Mutating a nanobody against a ribonuclease P protein

The target was the ribonuclease P protein component from Candidatus Saccharibacteria.

Target sequence: MLERRFRFHGQGGLRWLYRKGRSVSNQHMSLKYSRNASRVHSRFTVVVTKKVYKAAAKRNRIRRRVYEIVRRHWQQIEAPYDIALTVRDPLALVMPPEELSQAVLGLLASARLLKNQQVEGGLK

Starting nanobody, numbered sequentially: QVQLQESGGGLVQAGGSLRLSCVASGRTSSDDVRVWFRQAPGKERKFVAAIQLTITHVAESVKGRFTISRDNAKNTVHLQMNSLKPEDTAVYYCHSLEYEGDDDYWGKGTQVTVSS

The predicted pose of the binder on its target:
Amino acid sequence: MLERRFRFHGQGGLRWLYRKGRSVSNQHMSLKYSRNASRVHSRFTVVVTKKVYKAAAKRNRIRRRVYEIVRRHWQQIEAPYDIALTVRDPLALVMPPEELSQAVLGLLASARLLKNQQVEGGLK
Amino acid sequence: QVQLQESGGGLVQAGGSLRLSCVASGRTSSDDVRVWFRQAPGKERKFVAAIQLTITHVAESVKGRFTISRDNAKNTVHLQMNSLKPEDTAVYYCHSLEYEGDDDYWGKGTQVTVSS
């Protein structure tokens, strides 16, 4: 699980991010991000609404799956950014871990938020 | 409570096709996520395909060969398996994730055997 100091859930911060932040999306999720020069570390939040599942346990399982991906790659994520990842796809609960990871990391790469974007063998 | 019944498994030669069905009965909803998993002998259970309403996801290892679909009138999900290979040999399980409630449901599985 990503450390609490790198997560955020501030009403003002999220509202500002959704209004001002830049966005990238794929078929499963969207990413909002904005540089926050007043901070040293990036902050990350995973949003799963009741539109995806009414059951909170299922929404929390999706959050945990995504936060674990973010935790494992935290040192590769650019700083200082405020980042919100919204999962829209109920299939995120069960999709293979490698494919979920590619979906998350692909968005981060598209936003140019990965320090080492040549992890996939694109320069073979 | 929901009960899932798989059918359509069997023995087929490589290159052949099978169509699996998963019928849900009991308390049912048309918007559950219905999932096919498979388990080969001595291996972990692995995701194959999932559908909710019309939105589908198929594992990369079977993409282009397997198609998942749903018949809401019969509360049945189908897995069309084409160009079968010996490595597709497994017990195929149906699984249901409801929008409401915390319960997850599993079928008993159907055997698929692909001979070379």
């Amino acid at each position: 699980m990503l450390e609490r100091r790198f997560r955020f859930h501030g009403q003002g911060g999220l509202r500002w991010l959704y209004r001002k932040g830049r966005s990238v999306s794929n078929q499963h999720m969207s990413l909002k991000y904005s540089r926050n020069a007043s901070r040293v570390h990036s902050r990350f939040t995973v949003v799963v609404t009741k539109k995806v599942y009414k059951a909170a346990a299922k929404r929390n399982r999706i959050r945990r799956r995504v936060y674990e991906i973010v935790r494992r790659h935290w040192q590769q994520i650019e700083a200082p950014y405020d980042i919100a990842l919204t999962v829209r796809d109920p299939l995120a609960l069960v999709m293979p871990p490698e494919e979920l990871s590619q979906a998350v990391l692909g968005l981060l790469a598209s936003a140019r938020l990965l320090k080492n974007q040549q992890v996939e063998g694109g320069l073979k | 409570q929901v009960q899932l019944q798989e059918s359509g498994g069997g023995l087929v030669q490589a290159g052949g096709s099978l169509r699996l069905s998963c019928v849900a009965s009991g308390r049912t909803s048309s918007d559950d996520v219905r999932v096919w998993f498979r388990q080969a002998p001595g291996k972990e259970r692995k995701f194959v395909a999932a559908i909710q309403l019309t939105i589908t996801h198929v594992a990369e290892s079977v993409k282009g060969r397997f198609t998942i679909s749903r018949d809401n009138a019969k509360n049945t999900v189908h897995l069309q398996m084409n160009s079968l290979k010996p490595e597709d040999t497994a017990v195929y399980y149906c699984h249901s994730l409801e929008y409401e409630g915390d319960d997850d449901y599993w079928g008993k599985g159907t055997q698929v055997t692909v001979s070379s």

All structures and changes in binding described here were computed, not measured.

The first variant, L97D, changed a CDR3 leucine that rested against target L93 and V94. Computed binding fell sharply, and no reliable pose emerged. Burying a carboxylate against those hydrophobic side chains was probably too costly.

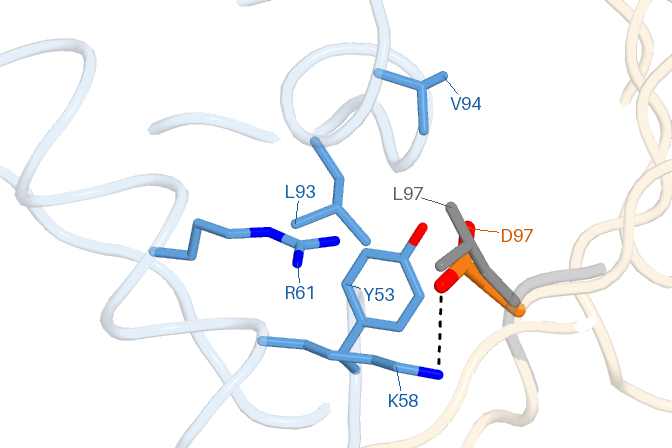
L97D near target L93 and V94, with the old side chain gray, the new one orange and target residues blue. Each close-up shows one of several predicted models, with close polar atoms joined by dashes; the text follows the consensus of the predictions, so the two can differ.

V58L/D102W altered two peripheral residues: V58 grazed target E99, and D102 grazed target A55 and A57. Computed binding went far down, with no convincing complex. The added bulk may not have fitted, but neither mutation was tested alone.

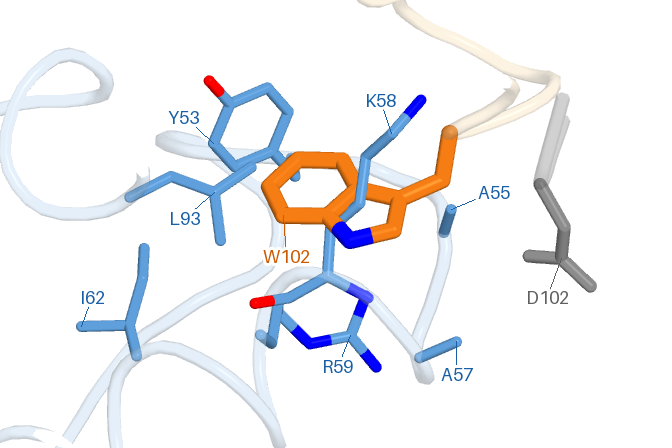
D102W laid onto the parent pose, near target A55, A57 and K58.

In V33I/A50V, the old valine lay against target P90 and L91, and the alanine just reached L91. The drop in computed binding was large and the pose uncertain. Enlarging two side chains beside the same leucine may have crowded it.

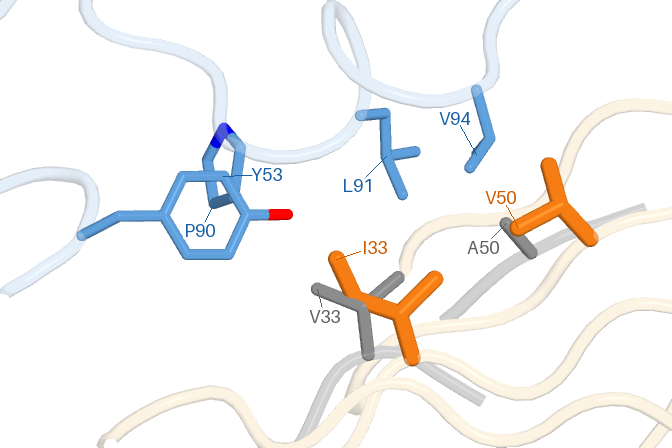
V33I/A50V beside target P90 and L91.

V33I/Y99F/G101E paired that same CDR1 mutation with two in CDR3. Y99 lay along target V52, Y53 and K54 and hydrogen-bonded to the K50 backbone, while the G101 backbone bonded to target K58. Computed binding went down. I33 and E101 preserved the old contacts, but F99 lost the K50 bond and leaned on target Y53 and P90. Any of the three could have been responsible.

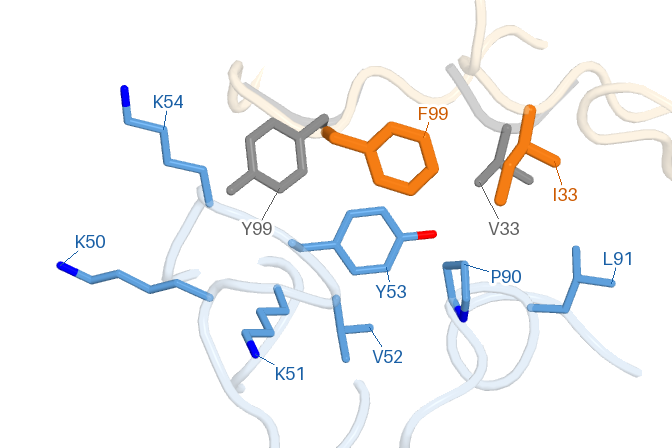
Y99F and V33I with target K50 to K54, P90 and L91.

Next came V35I/E100K, where V35 touched target V94 and E100 formed a salt bridge with target K54. Computed binding dropped steeply. I35 still met V94, though binder L97 no longer did, and K100 hardly reached K54. Replacing a salt bridge with like charges plausibly contributed.

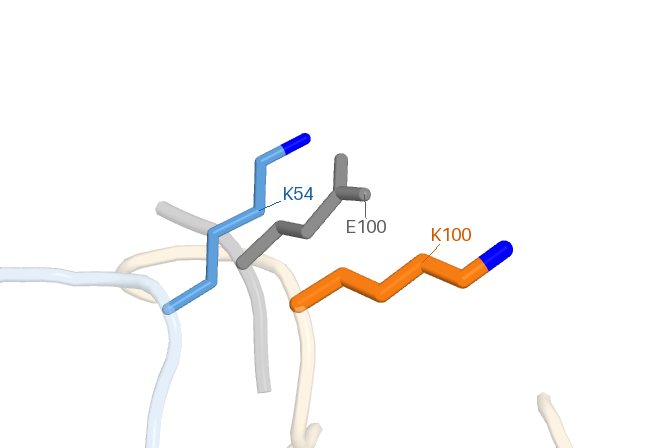
E100K beside target K54.

A59H/E98Y/Y99E replaced an alanine that brushed target E99, a glutamate whose backbone bonded to target K58, and the tyrosine lining the target's K50 to K54 loop. Computed binding was much lower, and there was no dependable pose. An acid in place of the tyrosine was one suspect.

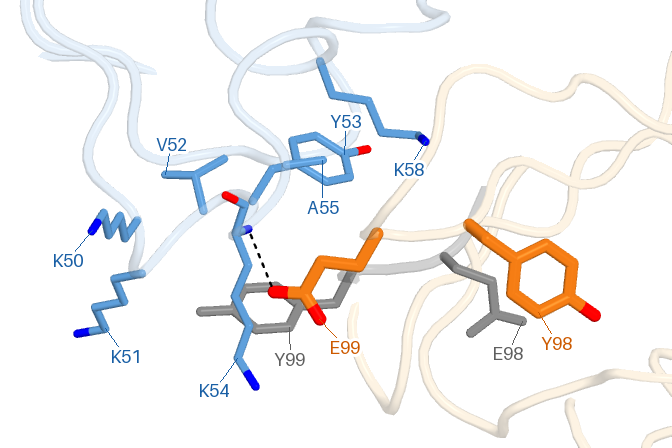
Y99E and E98Y near target K50 to A55 and K58.

Q52V/E98Q/Y99Q changed the same CDR3 pair along with Q52, which sat against target P90. Computed binding held about level, so the parent sequence stayed. Q98 kept the backbone bond, while Q99 only skimmed target Y53 and A55. Binder V52 and I55 met target P90 and L91, and binder A50 also reached L91, although V33 let go of it. Closer CDR2 packing may have offset losing the tyrosine.

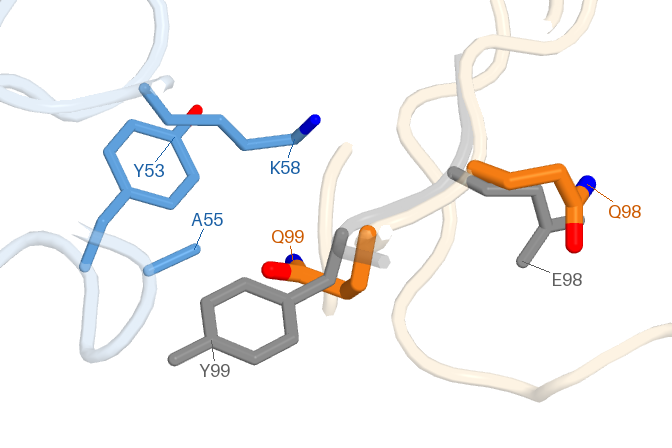
Y99Q and E98Q near target Y53, A55 and K58, with the old binder laid onto the new pose.

In I51L/T56Y/Y99D, the tyrosine was replaced together with I51, which had no stable target contact, and T56, which grazed target L91. Computed binding fell a long way. No trustworthy pose remained to explain it, though position 99 had again become acidic.

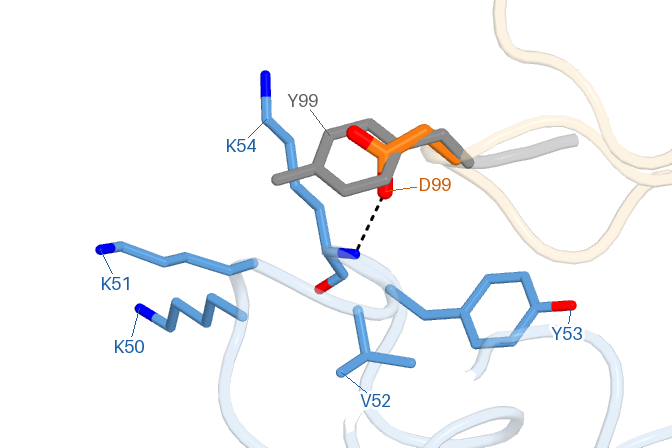
Y99D beside target K50 to K54.

L97G/E100D/G101D changed the leucine on target L93 and V94, the salt-bridge partner of target K54, and the glycine bonded to target K58. A large loss of computed binding followed, without a settled pose. Removing the hydrophobic side chain at 97 was a likely contributor, as in L97D.

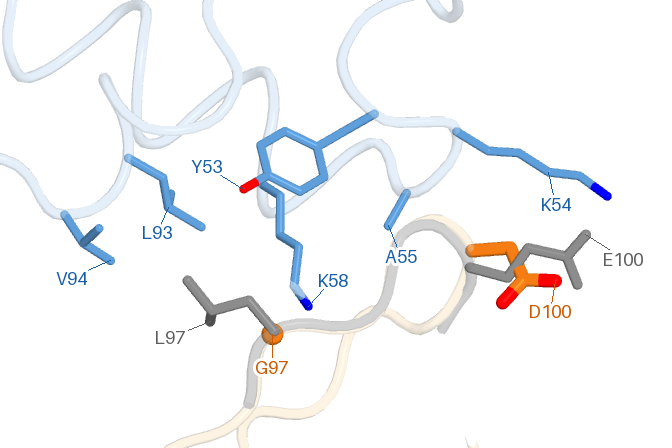
L97G and E100D near target K54, L93 and V94.

Q52A/E98P replaced the glutamine on target P90 and the glutamate whose backbone held target K58. Computed binding went up, and this became the parent sequence. Binder A52 and A50 both met target L91, P98 kept the K58 bond, and the binder's D103 backbone added another. Alanine may have let CDR2 settle closer, or proline may have stiffened CDR3; the variant did not separate the two.

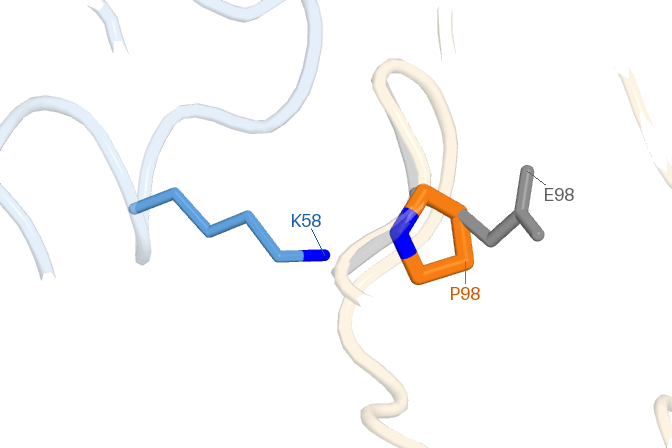
E98P beside target K58.

On that background, V33G/D103S removed the valine nestled against target Y53, P90 and L91 and changed the aspartate newly bonded to K58. Computed binding declined. G33 made no lasting contact and S103 scarcely reached target K58, so either loss could have mattered.

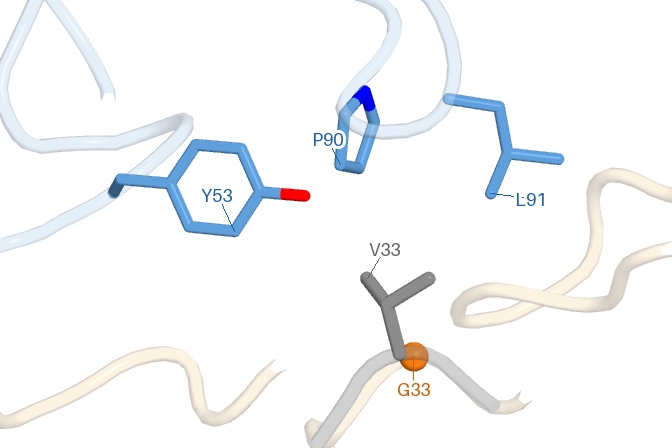
V33G with target Y53, P90 and L91.

Y99F alone removed the hydroxyl that bonded to the target's K50 backbone. Computed binding was essentially unchanged, and the tyrosine was retained. F99 kept the packing on target V52 to K54 and the backbone bonds to K54 and A55. The hydroxyl therefore seemed dispensable, hinting that V33I or G101E lay behind the earlier decline with F99.

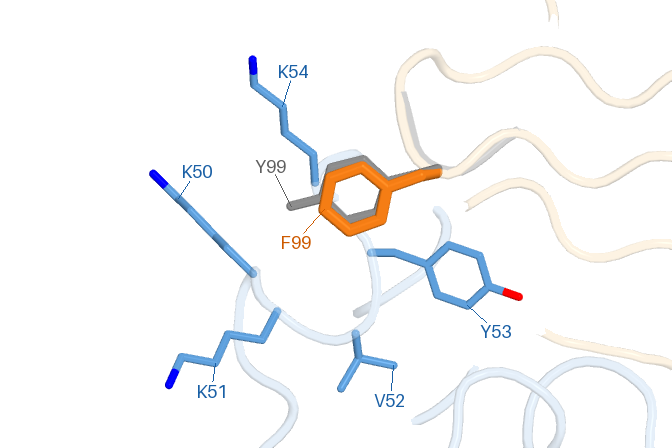
Y99F along target K50 to K54.

A52G took away the methyl group touching target L91. It left computed binding about where it was and was not carried forward. G52 made only glancing contact with L91, suggesting that the methyl itself contributed little.

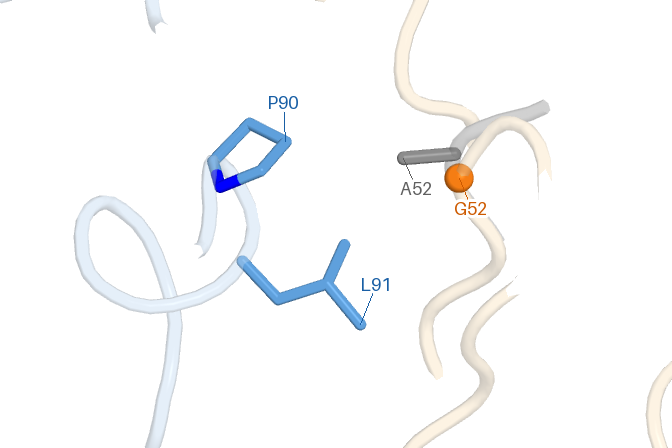
A52G beside target P90 and L91.

Y99E, now on its own, replaced the ring lying along target V52 to K54. Computed binding plunged. The glutamate only brushed target A55 and A57, and the pose shifted, pulling binder V33 off target P90 and L91 and binder F47 off V94. Since glutamine had been tolerated in another combination, the charge probably mattered beyond loss of the ring, despite the nearby target lysines.

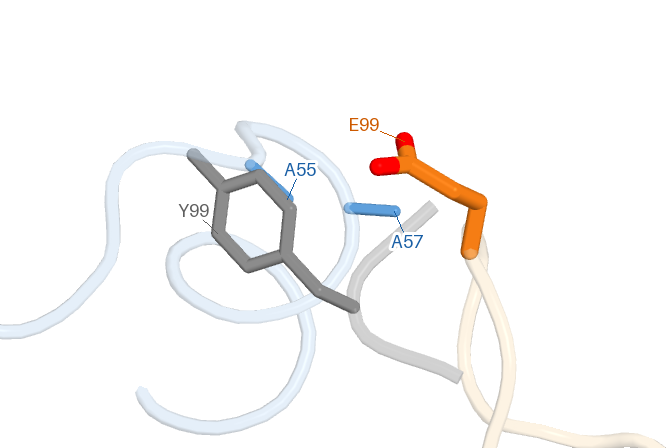
Y99E near target A55 and A57, with the old binder laid onto the new pose.

D31R changed a CDR1 aspartate that had no persistent contact with the target. Computed binding rose, making this the new parent sequence. R31 hydrogen-bonded to the backbone of target K51, presumably because arginine had the reach and donor groups that aspartate lacked.

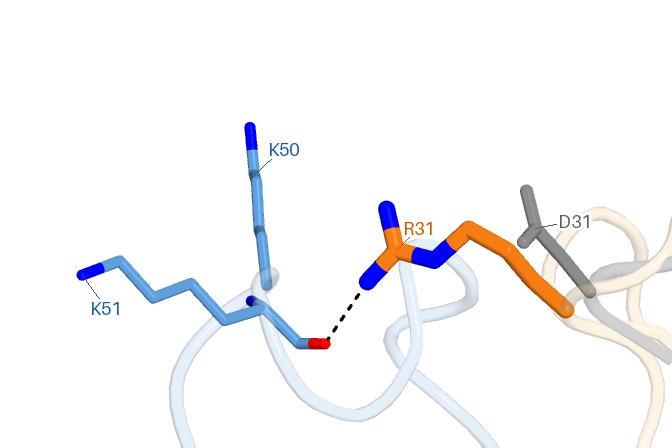
D31R beside target K50 and K51.

In I55S/L97I/G101T, I55 had rested on target D89 and L91, L97 on target K58, L93 and V94, and the G101 backbone had bonded to K58. Computed binding went up, and all three mutations were kept. S55 hydrogen-bonded to D89, I97 lay against target Y53, K58 and L93, and T101 preserved the backbone bond. A polar partner for D89 or a better hydrophobic fit at 97 could have helped, but no mutation was isolated.

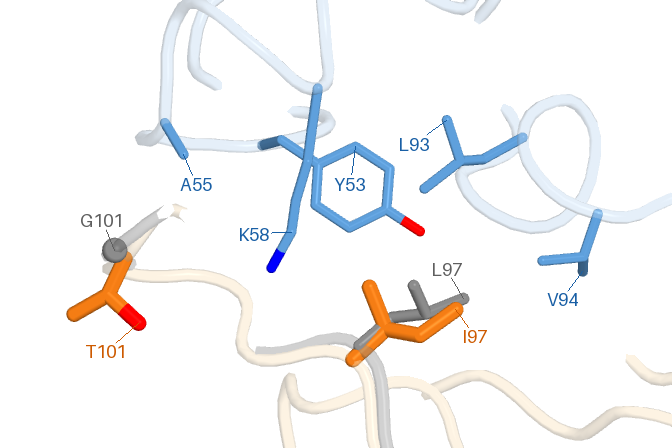
L97I and G101T among target Y53, K58, L93 and V94.

That variant, D31R/Q52A/I55S/L97I/E98P/G101T relative to the start, was the best overall, with computed binding far above the original and a confidently predicted interface.

Final sequence: QVQLQESGGGLVQAGGSLRLSCVASGRTSSRDVRVWFRQAPGKERKFVAAIALTSTHVAESVKGRFTISRDNAKNTVHLQMNSLKPEDTAVYYCHSIPYETDDDYWGKGTQVTVSS

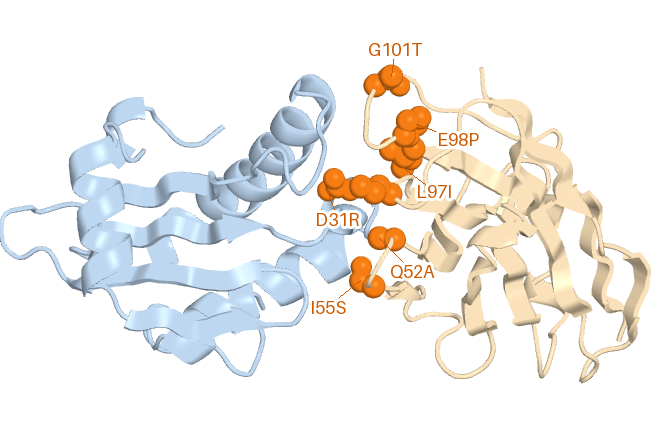
The final complex, with the target pale blue, the binder pale orange and side chains that differ from the start as orange spheres.

The predictions favored a hydrophobic face over the target's P90 to P96 stretch, supplied by binder V33, V35, F47, A50, A52 and I97. Position 97 suited leucine or isoleucine, 33 suited valine, and 52 did well with a small residue. Along target V52 to K54, tyrosine or phenylalanine served about equally at binder position 99.

Around that core, the favored design placed polar partners: R31 for the target's K51 backbone, S55 for target D89, H57 and the E60 backbone for target E99, and E100 for target K54. Target K58 was held by the CDR3 backbone at 98, 101 and 103 and by a salt bridge from binder D104. The predictions argued most clearly against acids at binder positions 97 and 99. On the weaker evidence of combined mutations, they also disfavored glycine at 33 or 97, lysine at 100, acids at 101, and extra bulk at 33, 50 or 102.